# Designing a nanobody against an RraB domain protein

The target is a Pseudomonadota protein containing a regulator of ribonuclease activity B (RraB) domain. The site combines strands carrying aromatic and acidic side chains with nearby helical and loop segments.

Target sequence: MIKNFPNDDDGDVLKGLQEKGVDLNQPRKIEYYCYAENESVAFKIAAKIEDLGYQCDVFHDENASSIDKVYSVYCAQIMVPAYDDIIRTQSELNSALSNFNTKCDGWGTLVE

Starting nanobody: EVQLVESGGGLVQAGGSLRLSCVASGIIYPFFHMAWYRQPPGNERDWVATIRNRRTHYADSVKGRFTVSRDNAKNTLYLQMNSLEPEDTATYYCWDQRNKIWGQGTLVTVSS

This is the structural model for those sequences.
């Protein structure tokens, strides 16, 4: 069954998954991202979000400009990727991130 | 597993334009943490541009001439190259920072 999604960044991801044959009714590991300005802040963010039940990883962005944060924090959980739940999850993460001068800036999943 | 496949390279006269594509398989991210690099013949691989989610950054040598964009539904990253110069001759690679994977490269030759 082909689902329609809103014409926004999150809907575009779901549309891409559907076009690749992903069953959007099944739980999947969904990764959410945010950025941090340094390693210390990145690990504090990871610890905070892991307390919410996520598995987080920290990566150093080797090519960040002076105006961008140089670390990426990827936080994953198993969930059914329904549009409304994706939006709600990003809002919940943004509340948890409110003290870190960052926000959830996207999400995705690996296919196969 | 993640694979990156570049395309769109070719022979073009100075002043011309090309659009390169990088298709990511096995990755569904609406906001790529990816970069374009190029390797001129006989030289080391040089950074060209980075996309981090919705943010783009460029090497000084290409700023104003090259533009990175993406199509989330197709999981594709583009490099629009305008006002090409002979010194832009190189094999162009996309790089996935999250998975530390290089594409196979696509050759761009700019003739005078």
């Amino acid at each position: 069954m082909i689902k329609n999604f809103p014409n926004d960044d999150d809907g575009d991801v779901l549309k891409g998954l559907q076009e690749k044959g992903v069953d959007l009714n099944q739980p999947r590991k969904i990764e959410y991202y945010c950025y941090a300005e340094n390693e210390s802040v990145a690990f504090k963010i990871a610890a905070k979000i892991e307390d919410l039940g996520y598995q987080c990883d920290v990566f150093h962005d080797e090519n960040a400009s002076s105006i961008d944060k140089v670390y990426s924090v990827y936080c994953a959980q198993i969930m059914v990727p329904a549009y409304d739940d994706i939006i709600r999850t990003q809002s919940e993460l943004n509340s948890a991130l409110s003290n870190f001068n960052t926000k959830c800036d996207g999400w995705g999943t690996l296919v196969e | 597993e993640v694979q990156l496949v570049e395309s769109g390279g070719g022979l073009v006269q100075a002043g011309g334009s090309l659009r390169l594509s990088c298709v990511a398989s096995g990755i569904i991210y609406p906001f790529f943490h990816m970069a374009w690099y190029r390797q001129p013949p006989g030289n080391e691989r040089d950074w060209v541009a980075t996309i981090r989610n919705r943010r783009t950054h460029y090497a000084d040598s290409v700023k104003g001439r090259f533009t990175v964009s993406r199509d989330n539904a197709k999981n594709t990253l583009y490099l629009q190259m305008n006002s090409l110069e002979p010194e832009d001759t190189a094999t162009y690679y996309c790089w996935d920072q999250r998975n530390k994977i290089w594409g196979q490269g696509t050759l761009v030759t700019v003739s005078s």

Numbering is sequential along each chain and follows no antibody scheme. All structures and binding effects here are predictions, and no binder has been made or tested. Each trial modifies the best design so far, called the reference. The first reference is the starting nanobody, whose placement on the target is uncertain.

## Trial 1: F31Y/R98E

With F31Y/R98E, predicted binding weakens. The binder gains a hydroxyl in CDR1 and reverses a charge in CDR3. Neither design docks reliably, so contacts cannot separate these effects.

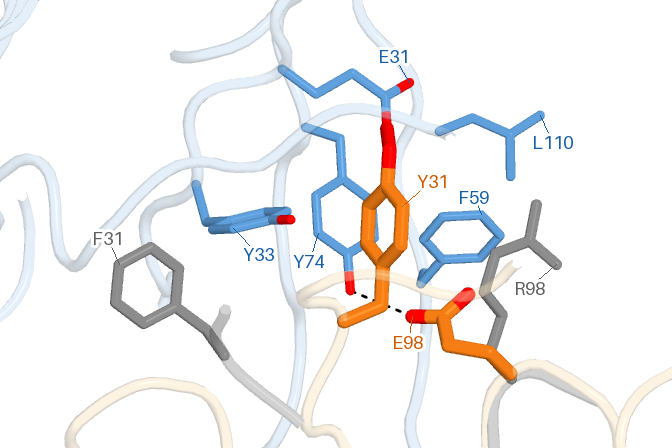
F31Y/R98E near target Glu31, Tyr33 and Tyr74, with old side chains gray, new ones orange and target residues blue. Dashes in these pictures mark polar contacts in a single prediction; the text goes by what most predictions agree on, which may be fewer bonds.

## Trial 2: R54S

R54S on the binder leaves computed binding flat against the reference. The pose remains unsettled, but this CDR2 charge seems dispensable at this stage.

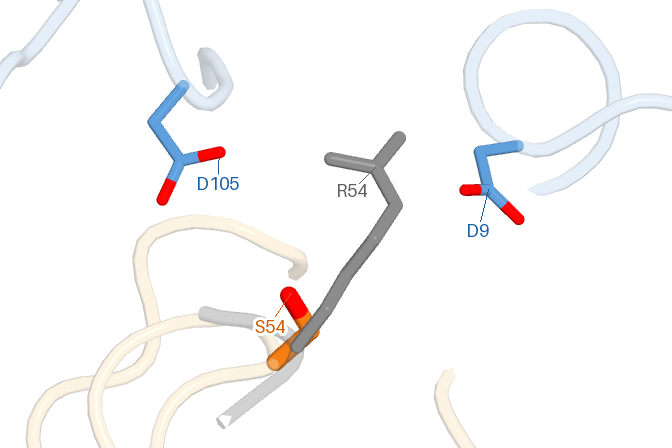
R54S near target Asp9 and Asp105.

## Trial 3: P30R/T50V/R52Y

With P30R/T50V/R52Y, predicted binding comes out about equal to the reference. CDR1 gains a positive charge while CDR2 loses one and becomes more hydrophobic. With no dependable pose, small effects and cancelling effects look alike.

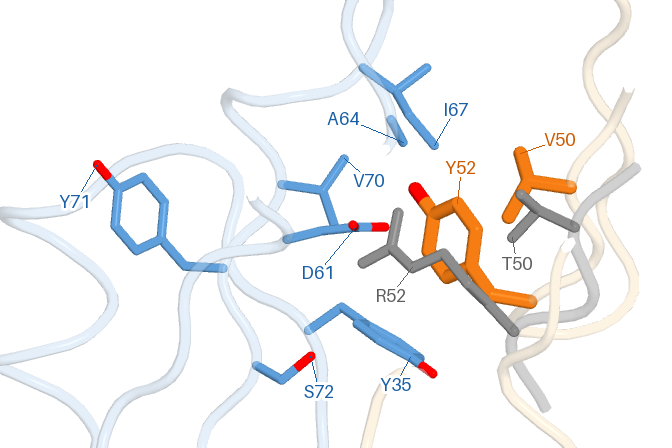
R52Y and T50V near target Tyr35, Ile67 and Val70.

## Trial 4: R98L

The R98L variant is a weaker predicted binder than the reference. Docking is still uncertain, but this lone replacement shows that the binder's Arg98 matters. Its positive charge plausibly suits the acidic target.

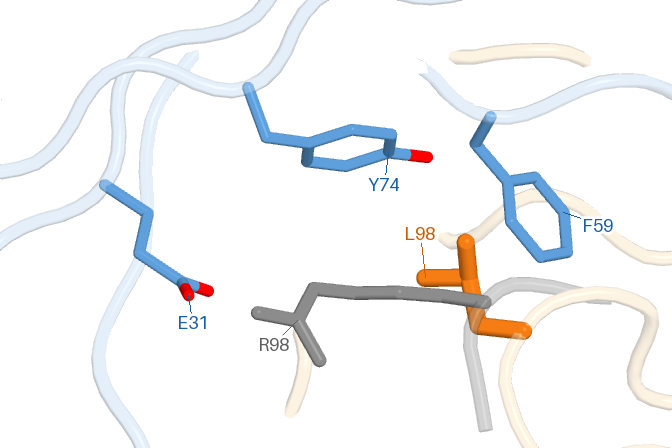
R98L near target Glu31, Phe59 and Tyr74.

## Trial 5: R55L/R98Y

With R55L/R98Y, modelled binding weakens. Both CDR2 and CDR3 lose an arginine, and no reliable contacts emerge. Losing the binder's Arg98 may be enough to explain the decline.

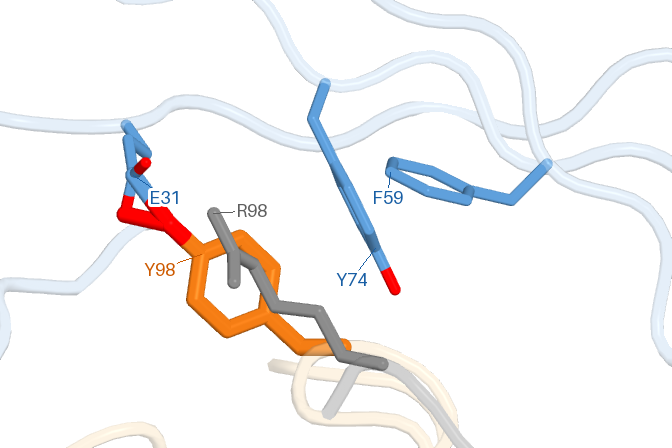
R98Y near target Glu31, Phe59 and Tyr74.

## Trial 6: R54W/R98S

R54W/R98S brings predicted binding down from the reference, again without a settled pose. Acidic, aliphatic, aromatic and small polar residues at binder position 98 have now all appeared in poorer designs, although only leucine stands alone.

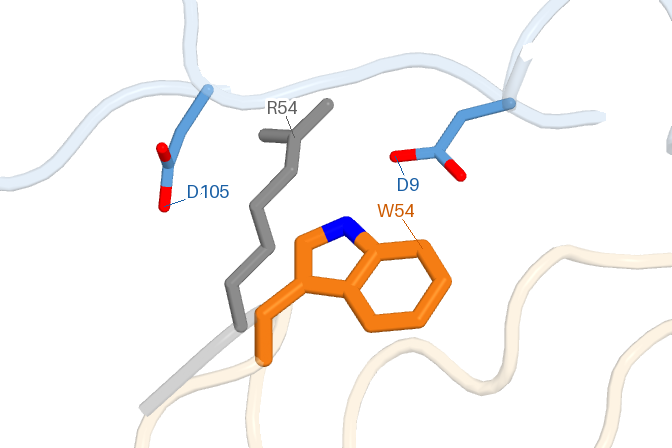
R54W near target Asp9 and Asp105.

## Trial 7: G26T/I27P

With G26T/I27P, computed binding roughly matches the reference. Both replacements restrict the backbone early in CDR1, yet the binder's placement stays unresolved.

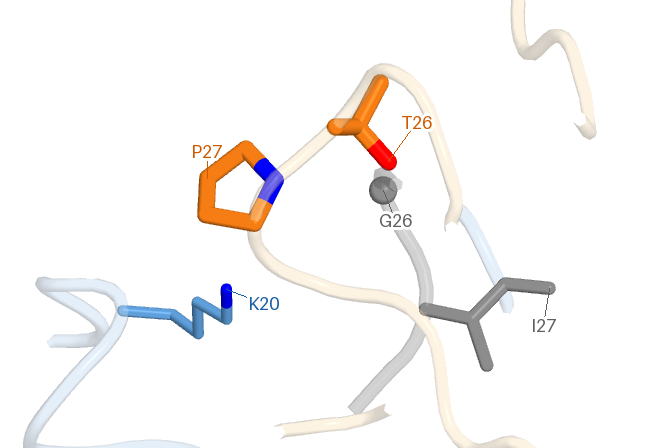
G26T/I27P near target Lys20.

## Trial 8: Y29N

The Y29N variant is predicted to bind about as well as the reference. Trading this CDR1 ring for a small amide has no evident cost while docking remains uncertain. The starting design is still the reference.

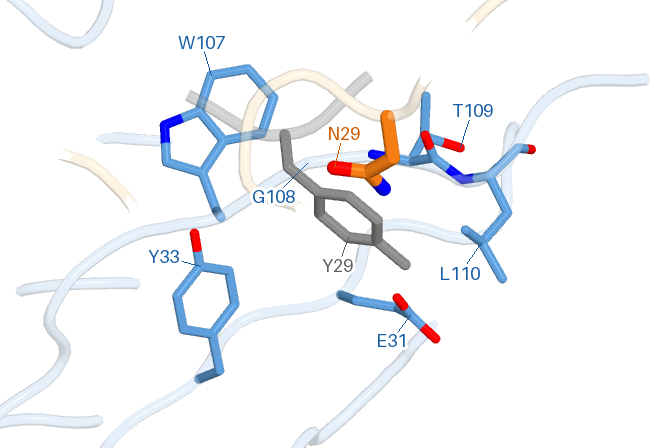
Y29N near target Tyr33, Trp107 and Leu110.

## Trial 9: H57F/Q97E

With H57F/Q97E, predicted binding improves, and a defined pose appears. In CDR2, Phe57 rests against target Ile67 and Asp68, offering a more hydrophobic ring than histidine. In CDR3, Glu97 touches target Asp61, a pairing of like charges that would normally be unfavorable. Neither replacement can be credited alone, and both carry forward.

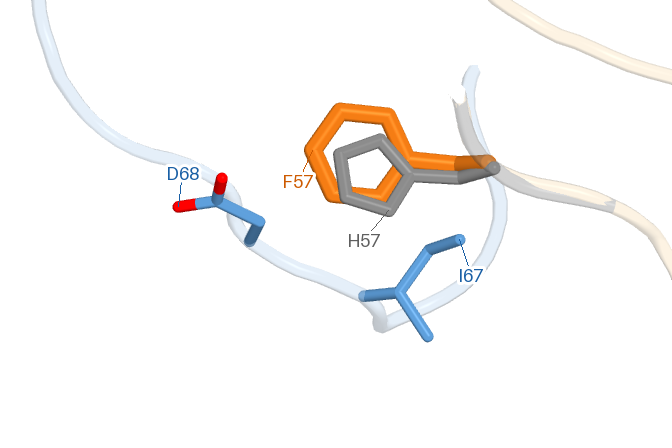
H57F near target Ile67 and Asp68.

## Trial 10: F31N/H33P

F31N/H33P lifts computed binding above the reference. In CDR1, Phe31 has no stable partner, whereas Asn31 touches target Val13 and forms a backbone hydrogen bond to target Tyr33. Pro33 gives up histidine's hydrogen bonds to target Tyr35 and Tyr74 and lies against target Tyr33.

The binder shifts, bringing its Ile27 onto target Leu110, its Phe32 onto Tyr74 and its Arg55 into a salt bridge with Asp105. This broader fit probably outweighs the lost bonds. The variant becomes the reference.

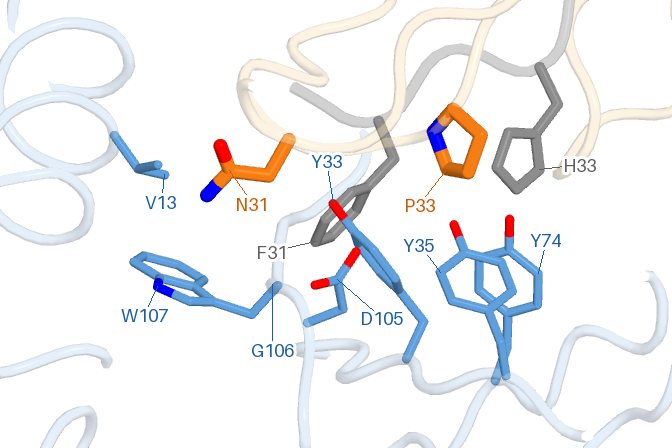
F31N/H33P near target Val13, Tyr33, Tyr35 and Tyr74.

## Trial 11: G26H/T50S

With G26H/T50S, predicted binding comes out weaker than for the reference. In CDR1, Gly26 only grazes the target's tail, while His26 makes a backbone hydrogen bond with Val111 there. In CDR2, Ser50 loses threonine's light touch on target Ile67. As the pose moves, binder Phe32 leaves target Tyr33, Tyr74 and Gly108, which may cost more than the new bonds repay.

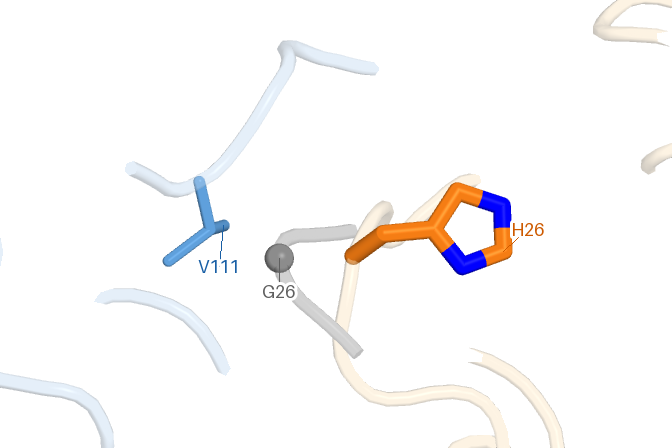
G26H near target Val111.

## Trial 12: N53G

The N53G variant is a far stronger predicted binder than the reference. This CDR2 asparagine donates a hydrogen bond to the backbone of target Asp105, whereas glycine bonds through its own backbone to target Tyr33. Binder Phe32 gains contact with target Thr109, Pro33 with Tyr74 and framework Tyr37 with Asp61, although Phe57 leaves Ile67. Glycine's small size and flexibility probably let the loop settle better, and it is kept.

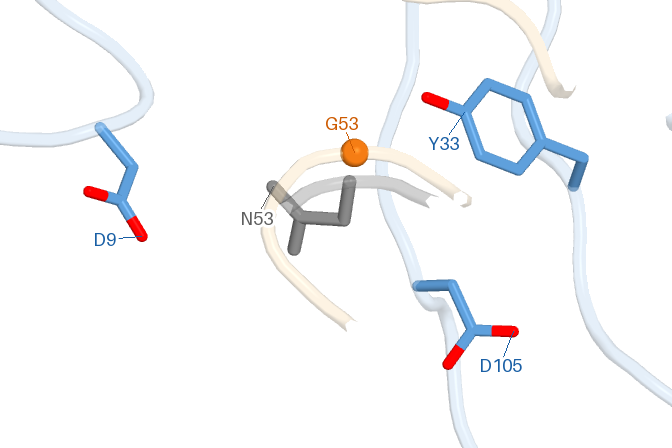
N53G near target Asp9, Tyr33 and Asp105.

## Trial 13: P30D

With P30D, predicted binding weakens sharply. In CDR1, Pro30 contacts target Lys20 and Val111. Asp30 instead meets target Val13 and Gly106 and pairs its backbone with Trp107, but its charge lies close to Asp9 and Asp10. The shift also breaks binder Ile28's backbone bond with target Val111. Repulsion likely compounds the cost of rearranging the loop.

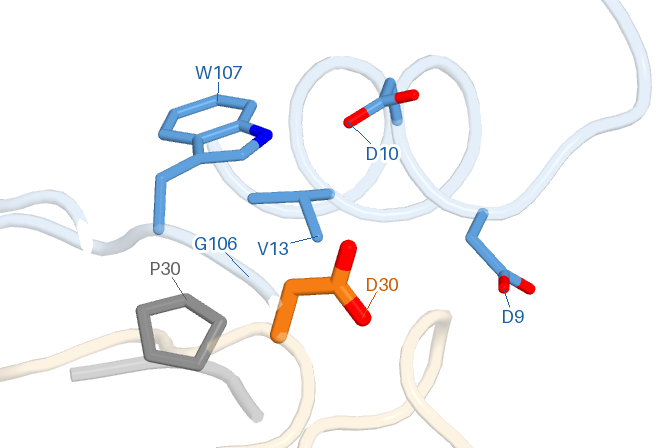
P30D near target Asp9, Asp10, Val13 and Trp107.

## Trial 14: P30V/K100R

P30V/K100R lowers modelled binding relative to the reference. Binder Val30 makes the same backbone bond with target Trp107 and contacts Val13, without aspartate's charge. Ile28 again loses its bond with target Val111. In CDR3, Arg100 keeps lysine's contact with target Phe59 but drops its salt bridge with Glu62. Either loss could contribute.

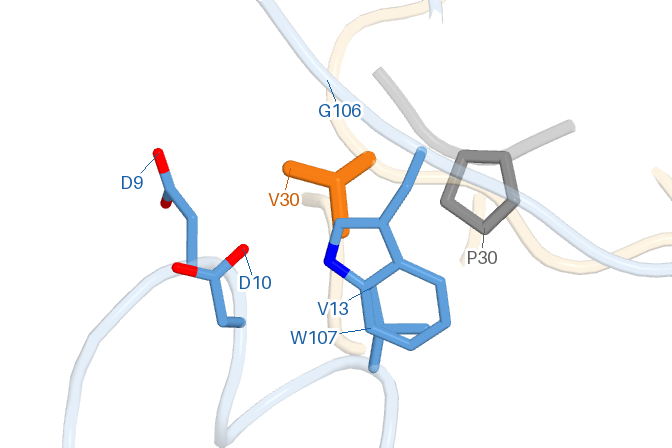
P30V near target Val13, Gly106 and Trp107.

## Trial 15: F32V/R54Q

With F32V/R54Q, computed binding comes out far weaker than for the reference. Binder Phe32 spans target Glu31, Tyr33, Tyr74, Gly108 and Thr109, of which valine reaches only Tyr74. Binder Gln54 still touches target Asp9 but cannot retain arginine's salt bridge. Lost packing and lost charge pairing are both plausible causes.

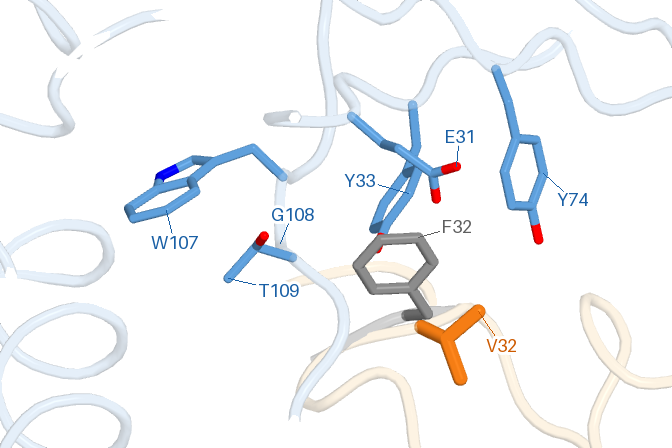
F32V near target Glu31, Tyr33, Tyr74 and Thr109.

## Trial 16: P30V/F32P/K100R

The P30V/F32P/K100R variant is a stronger predicted binder than the reference. Binder Pro32 retains only phenylalanine's contact with target Tyr33, and Arg100 merely brushes Phe59, with no salt bridge. Val30 nestles among target Asp9, Val13, Gly106 and Trp107, bonding to the Trp107 backbone. Binder Ile28 moves onto the helix at Val13 and Leu17.

Only F32P separates this variant from trial 14, so proline turns a loss into a gain in this setting. It may hold CDR1 in a shape that suits the shifted pose. All three replacements carry forward.

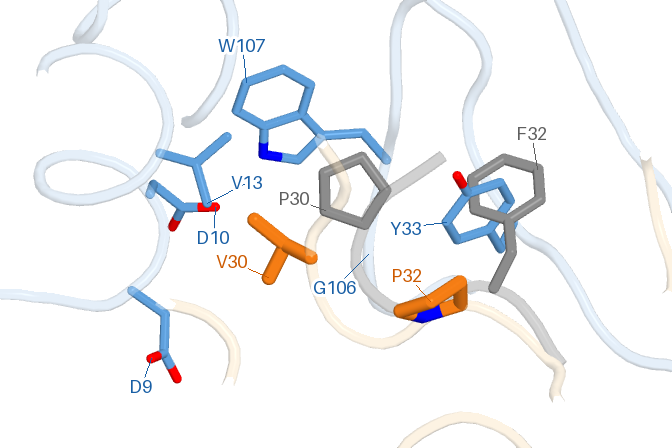
P30V and F32P near target Val13, Tyr33 and Trp107.

## Trial 17: R52K/F57L

With R52K/F57L, predicted binding holds steady. Binder Lys52 preserves the salt bridge with target Asp68 and contacts with Tyr35 and Val70, trading a hydrogen bond to Ser72 for one to the Val70 backbone. Leu57 keeps contact with Asp68 but leaves Val70, which binder Arg55 now touches. Similar chemistry seems to suffice, and the reference stays.

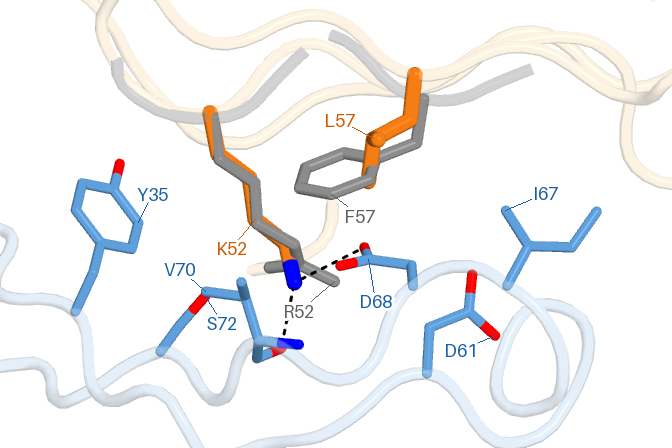
R52K/F57L near target Tyr35, Asp68, Val70 and Ser72.

## Trial 18: G26D/I27L

G26D/I27L sends computed binding far below the reference. Binder Asp26 loses glycine's backbone bond with target Val111, and Leu27 scarcely reaches Leu110, where isoleucine sits firmly. Neighboring Ile28 loses its backbone bond with target Thr109. CDR1 appears to peel away from the strand, though neither replacement is isolated as the cause.

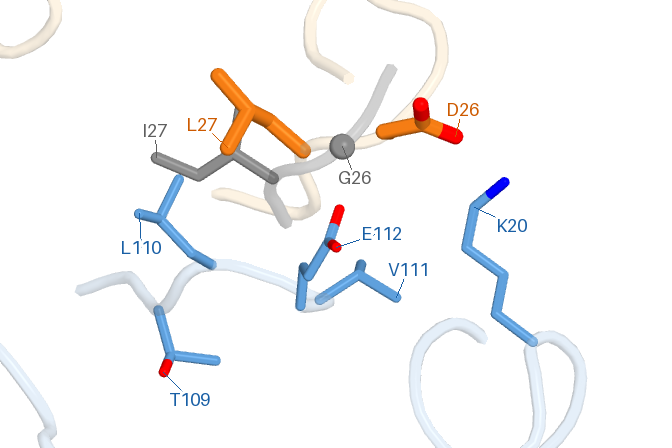
G26D/I27L near target Thr109, Leu110 and Val111.

## Trial 19: Y29W

With Y29W, predicted binding comes out about level with the reference. Either ring in CDR1 lies against target Tyr33, and binder Trp95 gains contact with Phe59. The larger ring brings no clear benefit and is not kept.

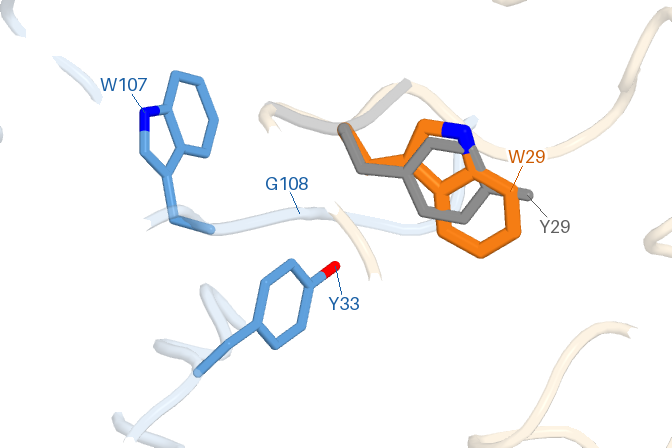
Y29W near target Tyr33, Trp107 and Gly108.

## The best design and what the target favors

The best design comes from trial 16 and carries P30V/F31N/F32P/H33P/N53G/H57F/Q97E/K100R. It has a confidently modelled interface and is predicted to bind far better than the start.

Final nanobody: EVQLVESGGGLVQAGGSLRLSCVASGIIYVNPPMAWYRQPPGNERDWVATIRGRRTFYADSVKGRFTVSRDNAKNTLYLQMNSLEPEDTATYYCWDERNRIWGQGTLVTVSS

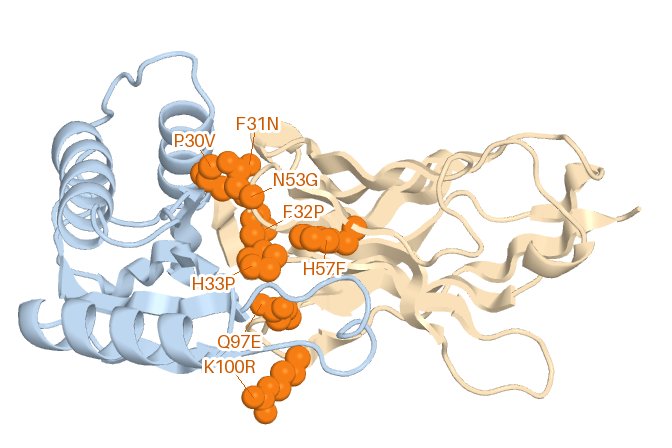
The final complex, with the target pale blue, the binder pale orange and side chains that differ from the start as orange spheres.

The predictions favor a CDR1 that runs along the target's last strand and tail, with binder Gly26, Ile28 and Val30 making backbone bonds to Val111, Thr109 and Trp107. Branched hydrophobic side chains at binder positions 27, 28 and 30 cover target Leu110, Leu17 and Val13. An aromatic ring at 29 and prolines at 32 and 33 meet target Tyr33, while glycine suits position 53.

Around this core, the modelled interface pairs positive charges with target acids: binder Arg98 with Glu31 and Asp57, Arg54 with Asp105, and arginine or lysine at 52 with Asp68. Binder Phe57 covers target Val70, and Glu97 hydrogen-bonds to Ser72 and Tyr74.

The predictions argue against replacing binder Arg98, placing an acid at position 30 beside target Asp9 and Asp10, or loosening CDR1's backbone pairing. They favor treating binder positions 30 and 32 together, since the value of one depends on the other.